Minibinder changes against an archaeal histidine phosphatase family protein

The binder covers a patch of this archaeal histidine phosphatase family protein where strands, loops and a helix meet. The strands offer hydrophobic side chains and backbone groups available for hydrogen bonding, and charged residues line the surrounding surface. All structures and outcomes here are computed rather than measured, so every verdict on binding is a prediction.

Target sequence: MKVILVRHGETEENSAGIFQGHIHGKLTEQGIDQARKAALRLKNEKIDAIFSSDLARAADTAKEIRHYHRDVPLILTESLREFSMGILTGKKKSEIGPIDWKNKRPEGVESEEQAKKRLRGFIDETYKKYPKSTVVFVSHGGAGRQMLALVQGKRLEEMPELGNASISIFEITEDKKHRIHMINNTGHLR

Starting binder, 63 residues: MTEEEFREAYKDRIKDMSKEEALEKLKALLDLSQAPNQGRFRVVEDAELRVKVLKELIEELES

Backbone model:
Amino acid sequence: MKVILVRHGETEENSAGIFQGHIHGKLTEQGIDQARKAALRLKNEKIDAIFSSDLARAADTAKEIRHYHRDVPLILTESLREFSMGILTGKKKSEIGPIDWKNKRPEGVESEEQAKKRLRGFIDETYKKYPKSTVVFVSHGGAGRQMLALVQGKRLEEMPELGNASISIFEITEDKKHRIHMINNTGHLR
Amino acid sequence: MTEEEFREAYKDRIKDMSKEEALEKLKALLDLSQAPNQGRFRVVEDAELRVKVLKELIEELES
Repeated sequence: MKVILVRHGETEENSAGIFQGHIHGKLTEQGIDQARKAALRLKNEKIDAIFSSDLARAADTAKEIRHYHRDVPLILTESLREFSMGILTGKKKSEIGPIDWKNKRPEGVESEEQAKKRLRGFIDETYKKYPKSTVVFVSHGGAGRQMLALVQGKRLEEMPELGNASISIFEITEDKKHRIHMINNTGHLR
Repeated sequence: MTEEEFREAYKDRIKDMSKEEALEKLKALLDLSQAPNQGRFRVVEDAELRVKVLKELIEELES
């Protein structure tokens, strides 16, 4: 299965340095332009389906991509959501002191293990059903980074942070010899 | 999209495939269009017309 992973376009919360988590969010004018540029970059790809986080910032990015792929389904799922940020949701990152994510995780924040379990489950389930398909996953910075870590067998901190509307491309295979073709590419935005 | 536009798009998608490859591709597209995991996924737009066209093309190839 070939996966084209896209992080959603810029939101107001991204520009303000705010923890978004499960906030639906709103694409900025630049975020919409980024989504349209990602759509243009993918217009000639033979895509069989577009899976997206059901959060509006991701779903609206996925709708721009689907503009050139009107013959394929757009499928919304909670499985592609960002990490839940719990009590941090809507707070500025600059105003929060150091966080011990491993030992003193704030209330309602999704752990790395919780995110890994749902994202691995989604990848494995999708692969089992559609092993020869090309699919788009429209997701988020944290969730996208975690998916790339899973595919490479690396820790989350070893993966780059993903740019808004970045494209990453990888293949899921039966022998688990997964191939990475592209990580965090933003060349279409320039 | 019209029924004819869907039909043209799917015929173009399979035009260089073997009958076996084309059937496998169309059956995957059909399953993707019918909400592949009940209650956890929501298909957005055009599901009925897409499903109709895909079923017809599969039947034509199997006949």

At the start, the binder's first helix lies against the target's D71, with R13 forming salt bridges to D48 and D71. Its second helix sets L32 among the target's D48, A49, F51 and Y130. The loop that follows pairs its backbone with the target's L74 and L76. Each variant is made from the best design so far, the incumbent, and compared with it.

V43I, in the binder's long loop, is predicted to be tolerated. Valine only grazes the target's P73, L74 and I75, and isoleucine grazes just L74. The extra carbon seems to find little to do in this pose, and the starting design remains the incumbent.

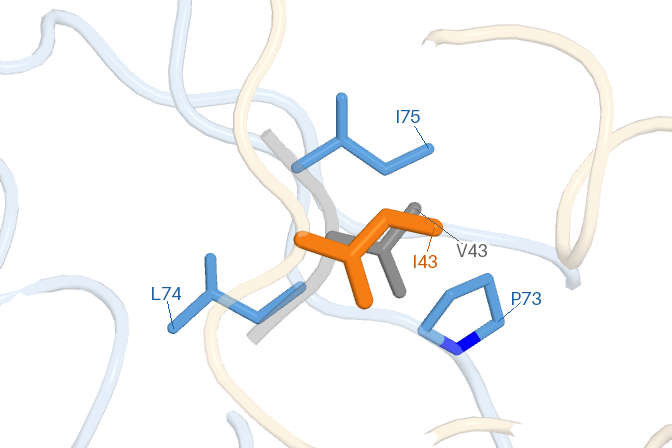
V43I beside the target's P73, L74 and I75, with the old side chain gray, the new one orange and target residues blue. Here and below, any dashes link polar atoms that lie close in one sampled model; the text goes by what most predictions agree on, which may be fewer bonds.

Together, M1Q at the amino terminus and E24S and L32I in the second helix are predicted to be damaging. Q1 keeps contact with the target's R70 but leaves D71, and S24 gives up the salt bridge to K132. I32 retains A49 and Y130 while trading D48 and F51 for P73 and I75. Any of these losses could matter, and none of the changes is kept.

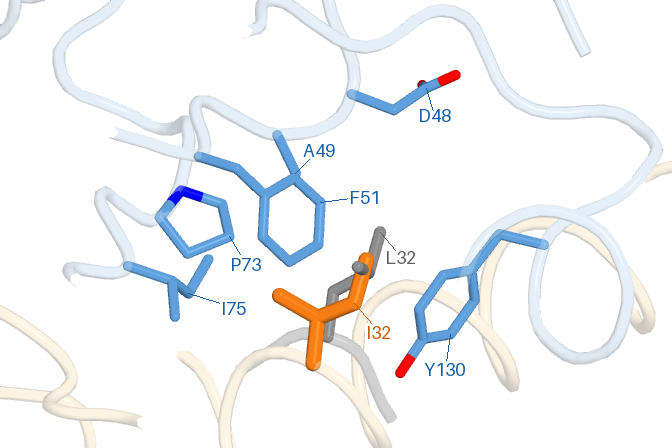
L32I with the target's D48, A49, F51, P73, I75 and Y130.

L32T on its own is also predicted to be damaging. Threonine hydrogen bonds to the target's Y130 and touches P73 and I75, but loses D48, A49 and F51. Nearby, the binder's A28 gains contact with Y130 while E24 loses its salt bridge to K132. A short polar side chain probably fills this largely hydrophobic site less well than leucine, which stays.

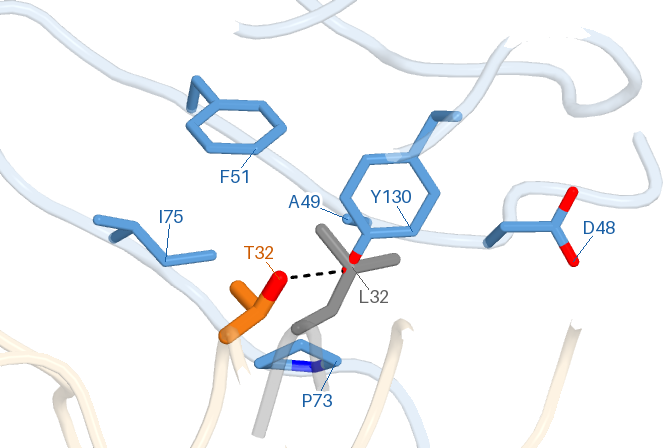
L32T with the target's D48, A49, F51, P73, I75 and Y130.

The loop change D46E is predicted to be damaging. Aspartate only brushes the target's R66, whereas the longer glutamate forms a salt bridge with it, and the binder's R40 gains a backbone hydrogen bond to T77. These gains do not explain the outcome, and the change is dropped.

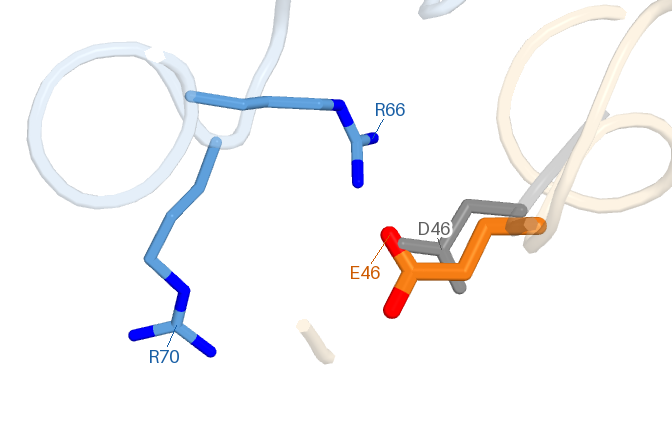
D46E near the target's R66 and R70.

V44P, in the same loop, is predicted to be advantageous. Valine rests on the target's L74 and L76 and shares a backbone hydrogen bond with L74. Proline, which has no backbone NH to donate, gives all this up and merely skims R66. The loop now engages differently: the binder's F41 leaves the target's I75, T77 and F122, while A35 meets I75, and N37 and Q38 hydrogen bond to the backbone of L76. Proline restricts backbone shape, so the benefit plausibly comes from favoring this new arrangement. The variant becomes the incumbent.

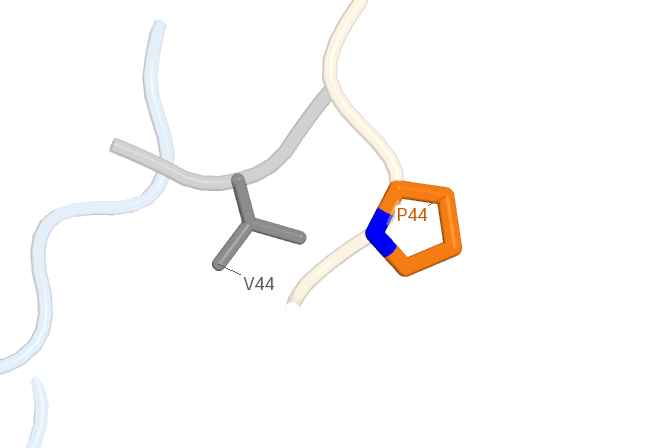
V44P, with the old binder laid onto the new pose and no target residue close enough to be drawn.

Combining R13H in the first helix, L29Y in the second and E45T in the loop is predicted to be severely damaging. The variant cannot be placed on the target with confidence, so only the old contacts can be read. R13 bridges to the target's D48 and D71 and hydrogen bonds to the backbone of I47, L29 leans on D48, and E45 has no lasting partner. Histidine is shorter than arginine and mostly uncharged, making R13H a reasonable suspect, though it is not tested alone. The incumbent stands.

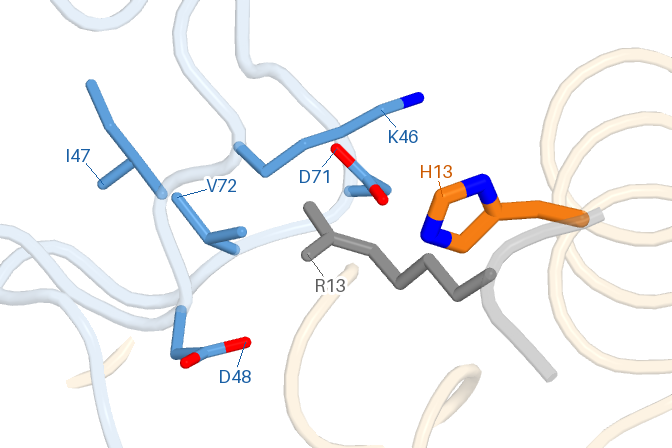
R13H, with the variant laid onto the earlier design's pose, near the target's K46, I47, D48, D71 and V72.

For R13V in the first helix, D31W in the second and Q38V in the loop, the predicted effect is again severely damaging. No reliable pose emerges. Valine cannot reproduce R13's salt bridges, and tryptophan replaces the small carboxylate that hydrogen bonds to the target's Y130. V38 also lacks the side-chain amide of Q38, a residue that hydrogen bonds along the target's L76, T77 and E78. Several polar anchors change at once, so blame cannot be assigned, and all three changes are discarded.

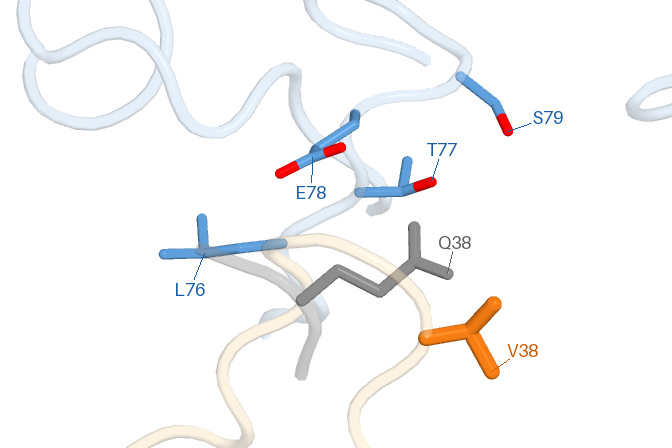
Q38V, with the variant laid onto the earlier design's pose, near the target's L76, T77, E78 and S79.

N37K, in the loop, is predicted to be damaging. Asparagine hydrogen bonds to the backbone of the target's L76, while lysine finds no stable contact. The binder's neighboring Q38 also loses its bonds to the backbone of L76 and E78. The short amide appears to hold this stretch against the strand in a way the long, flexible lysine does not, and N37 is retained.

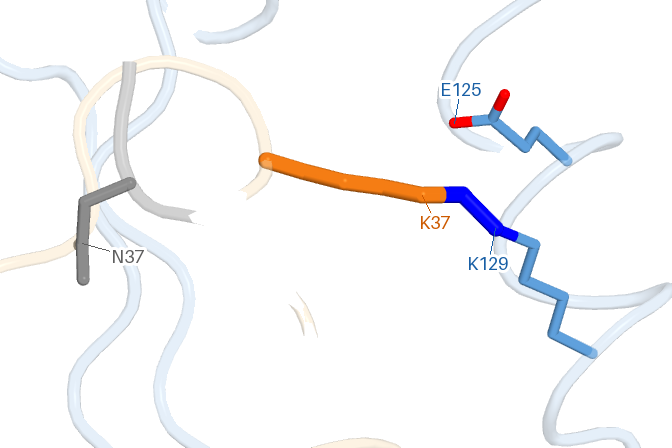
N37K, with the old binder laid onto the new pose, near the target's E125 and K129.

In the third helix, R50K is predicted to be damaging. Both side chains put a positive charge close to the target's R66, so that likely repulsion remains. Lysine exchanges arginine's contact with P73 for one with D71 and a hydrogen bond to the backbone of V72, and the binder's D12 loses a salt bridge to the target's K46. Arginine's broad, flat end may sit better against proline, though the contacts give no firm explanation. R50 stays.

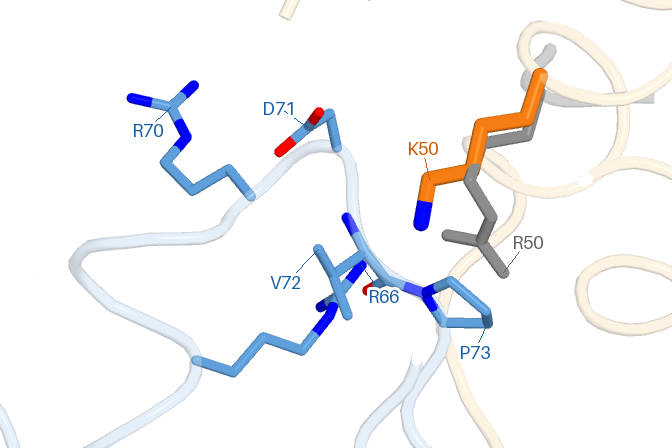
R50K among the target's R66, R70, D71, V72 and P73.

D31S and L32W in the second helix, joined by A35Y just beyond it, are predicted to be damaging. Serine preserves the hydrogen bond to the target's Y130. Tryptophan keeps A49, F51 and Y130 and extends to I75, T126 and K129, but leaves D48. Y35 loses alanine's contact with I75 and hardly reaches K129. Two large rings may be too much for this corner, although their effects cannot be separated from that of D31S. The incumbent is unchanged.

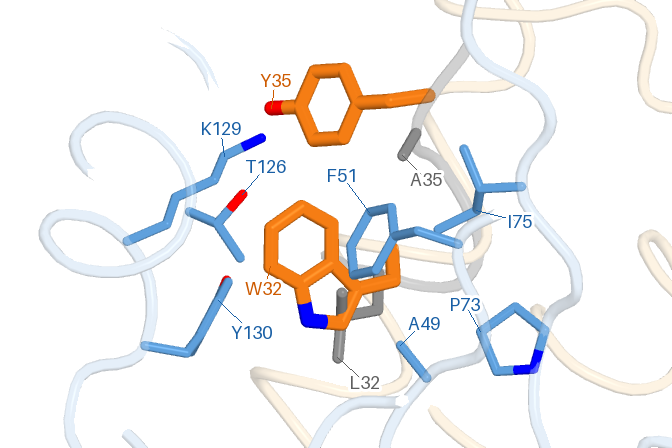
L32W and A35Y with the target's A49, F51, P73, I75, T126, K129 and Y130.

The loop change F41M is predicted to be tolerated. In the incumbent, phenylalanine lies against A56 on the target's helix, and methionine keeps that contact while adding L76. A flexible hydrophobic chain seems to serve about as well as the ring, and with no clear gain it is not adopted.

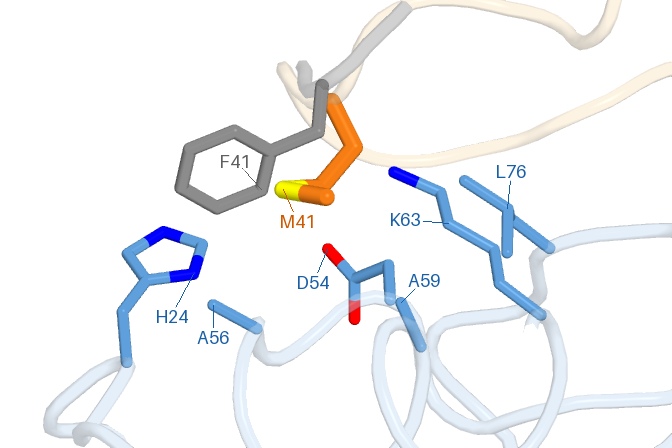
F41M near the target's H24, D54, A56, A59, K63 and L76.

Three loop changes, R40K, F41Y and V43I, are together predicted to be advantageous. K40 just grazes the target's D54, where arginine had no steady partner. Y41 keeps A56, adds H24 and A59, and hydrogen bonds to D60, as its new hydroxyl allows. I43 settles against K63, L74 and L76, which valine did not hold. Salt bridges from the binder's D12 and D46 to the target's K46 and R66 are lost. The new contacts point to Y41 and I43, but neither is isolated here. V43I made no difference earlier, so any benefit from it probably depends on the rearranged loop or its new neighbors. All three changes enter the incumbent.

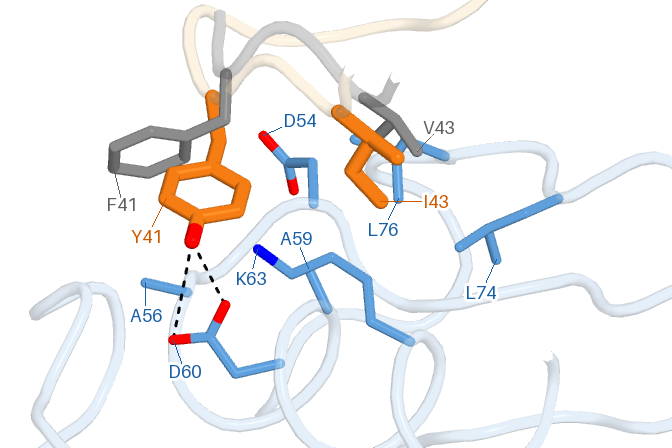
F41Y and V43I with the target's D54, A56, A59, D60, K63, L74 and L76.

A35L, just after the second helix, is predicted to be advantageous. Alanine reaches only the target's I75, whereas leucine spans F51, I75 and Y130. The binder's D46 also regains its salt bridge to R66. Leucine appears to fill hydrophobic space that alanine leaves open and that tyrosine did not occupy in the earlier combination. This variant takes over as the incumbent.

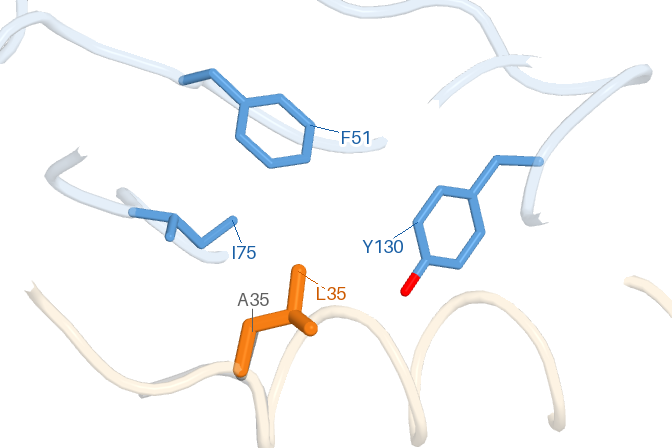
A35L against the target's F51, I75 and Y130.

Back in the second helix, D31M is predicted to be damaging. Methionine still touches the target's Y130 but loses aspartate's hydrogen bond to it. This suggests that the position needs a polar partner for the tyrosine hydroxyl, and D31 is kept.

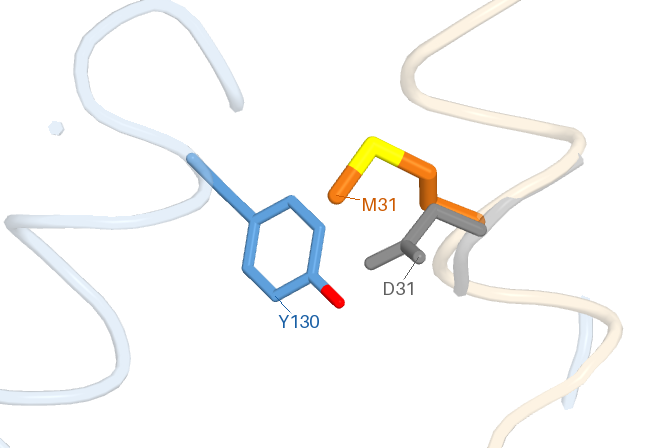
D31M beside the target's Y130.

E4Q and F6Y in the first helix, with L32F in the second, are predicted to be tolerated. Position 4 stays clear of the target, and Y6 rests on D71 as phenylalanine did. F32 keeps leucine's contacts with the target's D48, A49, F51 and Y130 and adds P73, S133 and V135. The wider contact brings no evident net gain, so the incumbent holds.

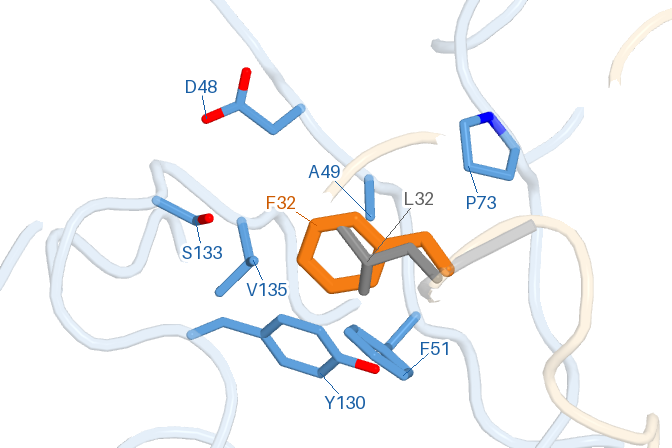
L32F with the target's D48, A49, F51, P73, Y130, S133 and V135.

The best design carries A35L, R40K, F41Y, V43I and V44P, all in the long loop. Its interface is modelled with confidence, and it is predicted to be strongly advantageous relative to the start.

Final binder: MTEEEFREAYKDRIKDMSKEEALEKLKALLDLSQLPNQGKYRIPEDAELRVKVLKELIEELES

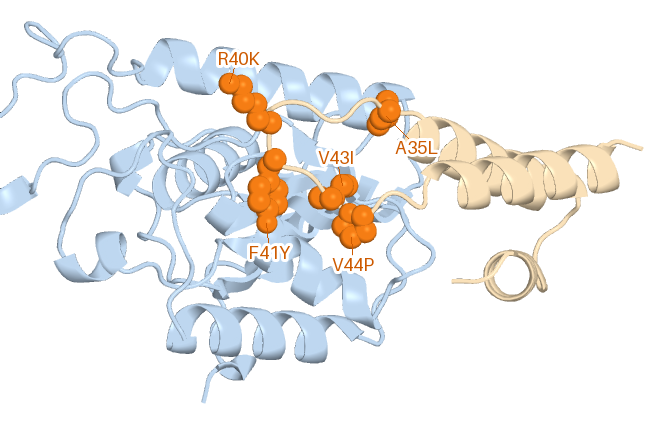
The whole final complex, with the target pale blue, the binder pale orange and side chains that differ from the start as orange spheres.

The predictions favor hydrophobic side chains at binder positions 32 and 35, covering the target's A49, F51, I75 and Y130. Leucine suits both, and phenylalanine is tolerated at 32 in combination. Beside them, position 31 is best left with a hydrogen-bonding group for Y130. Along the target's L76 to E78, the predictions favor the amides N37 and Q38, with proline at 44 apparently setting the loop's arrangement. Y41 and I43, supported as part of a group, extend the interface onto the target's helix. Arginine is worth keeping at 50, and also at 13, where it meets the acidic D48 and D71, although that evidence comes only from combined changes.

The predictions argue against threonine at binder position 32, methionine at 31, lysine at 37 or 50, and paired bulky rings at 32 and 35. They also warn against replacing several polar anchors at once, and against assuming that a new salt bridge, such as that from E46 to the target's R66, makes a better design.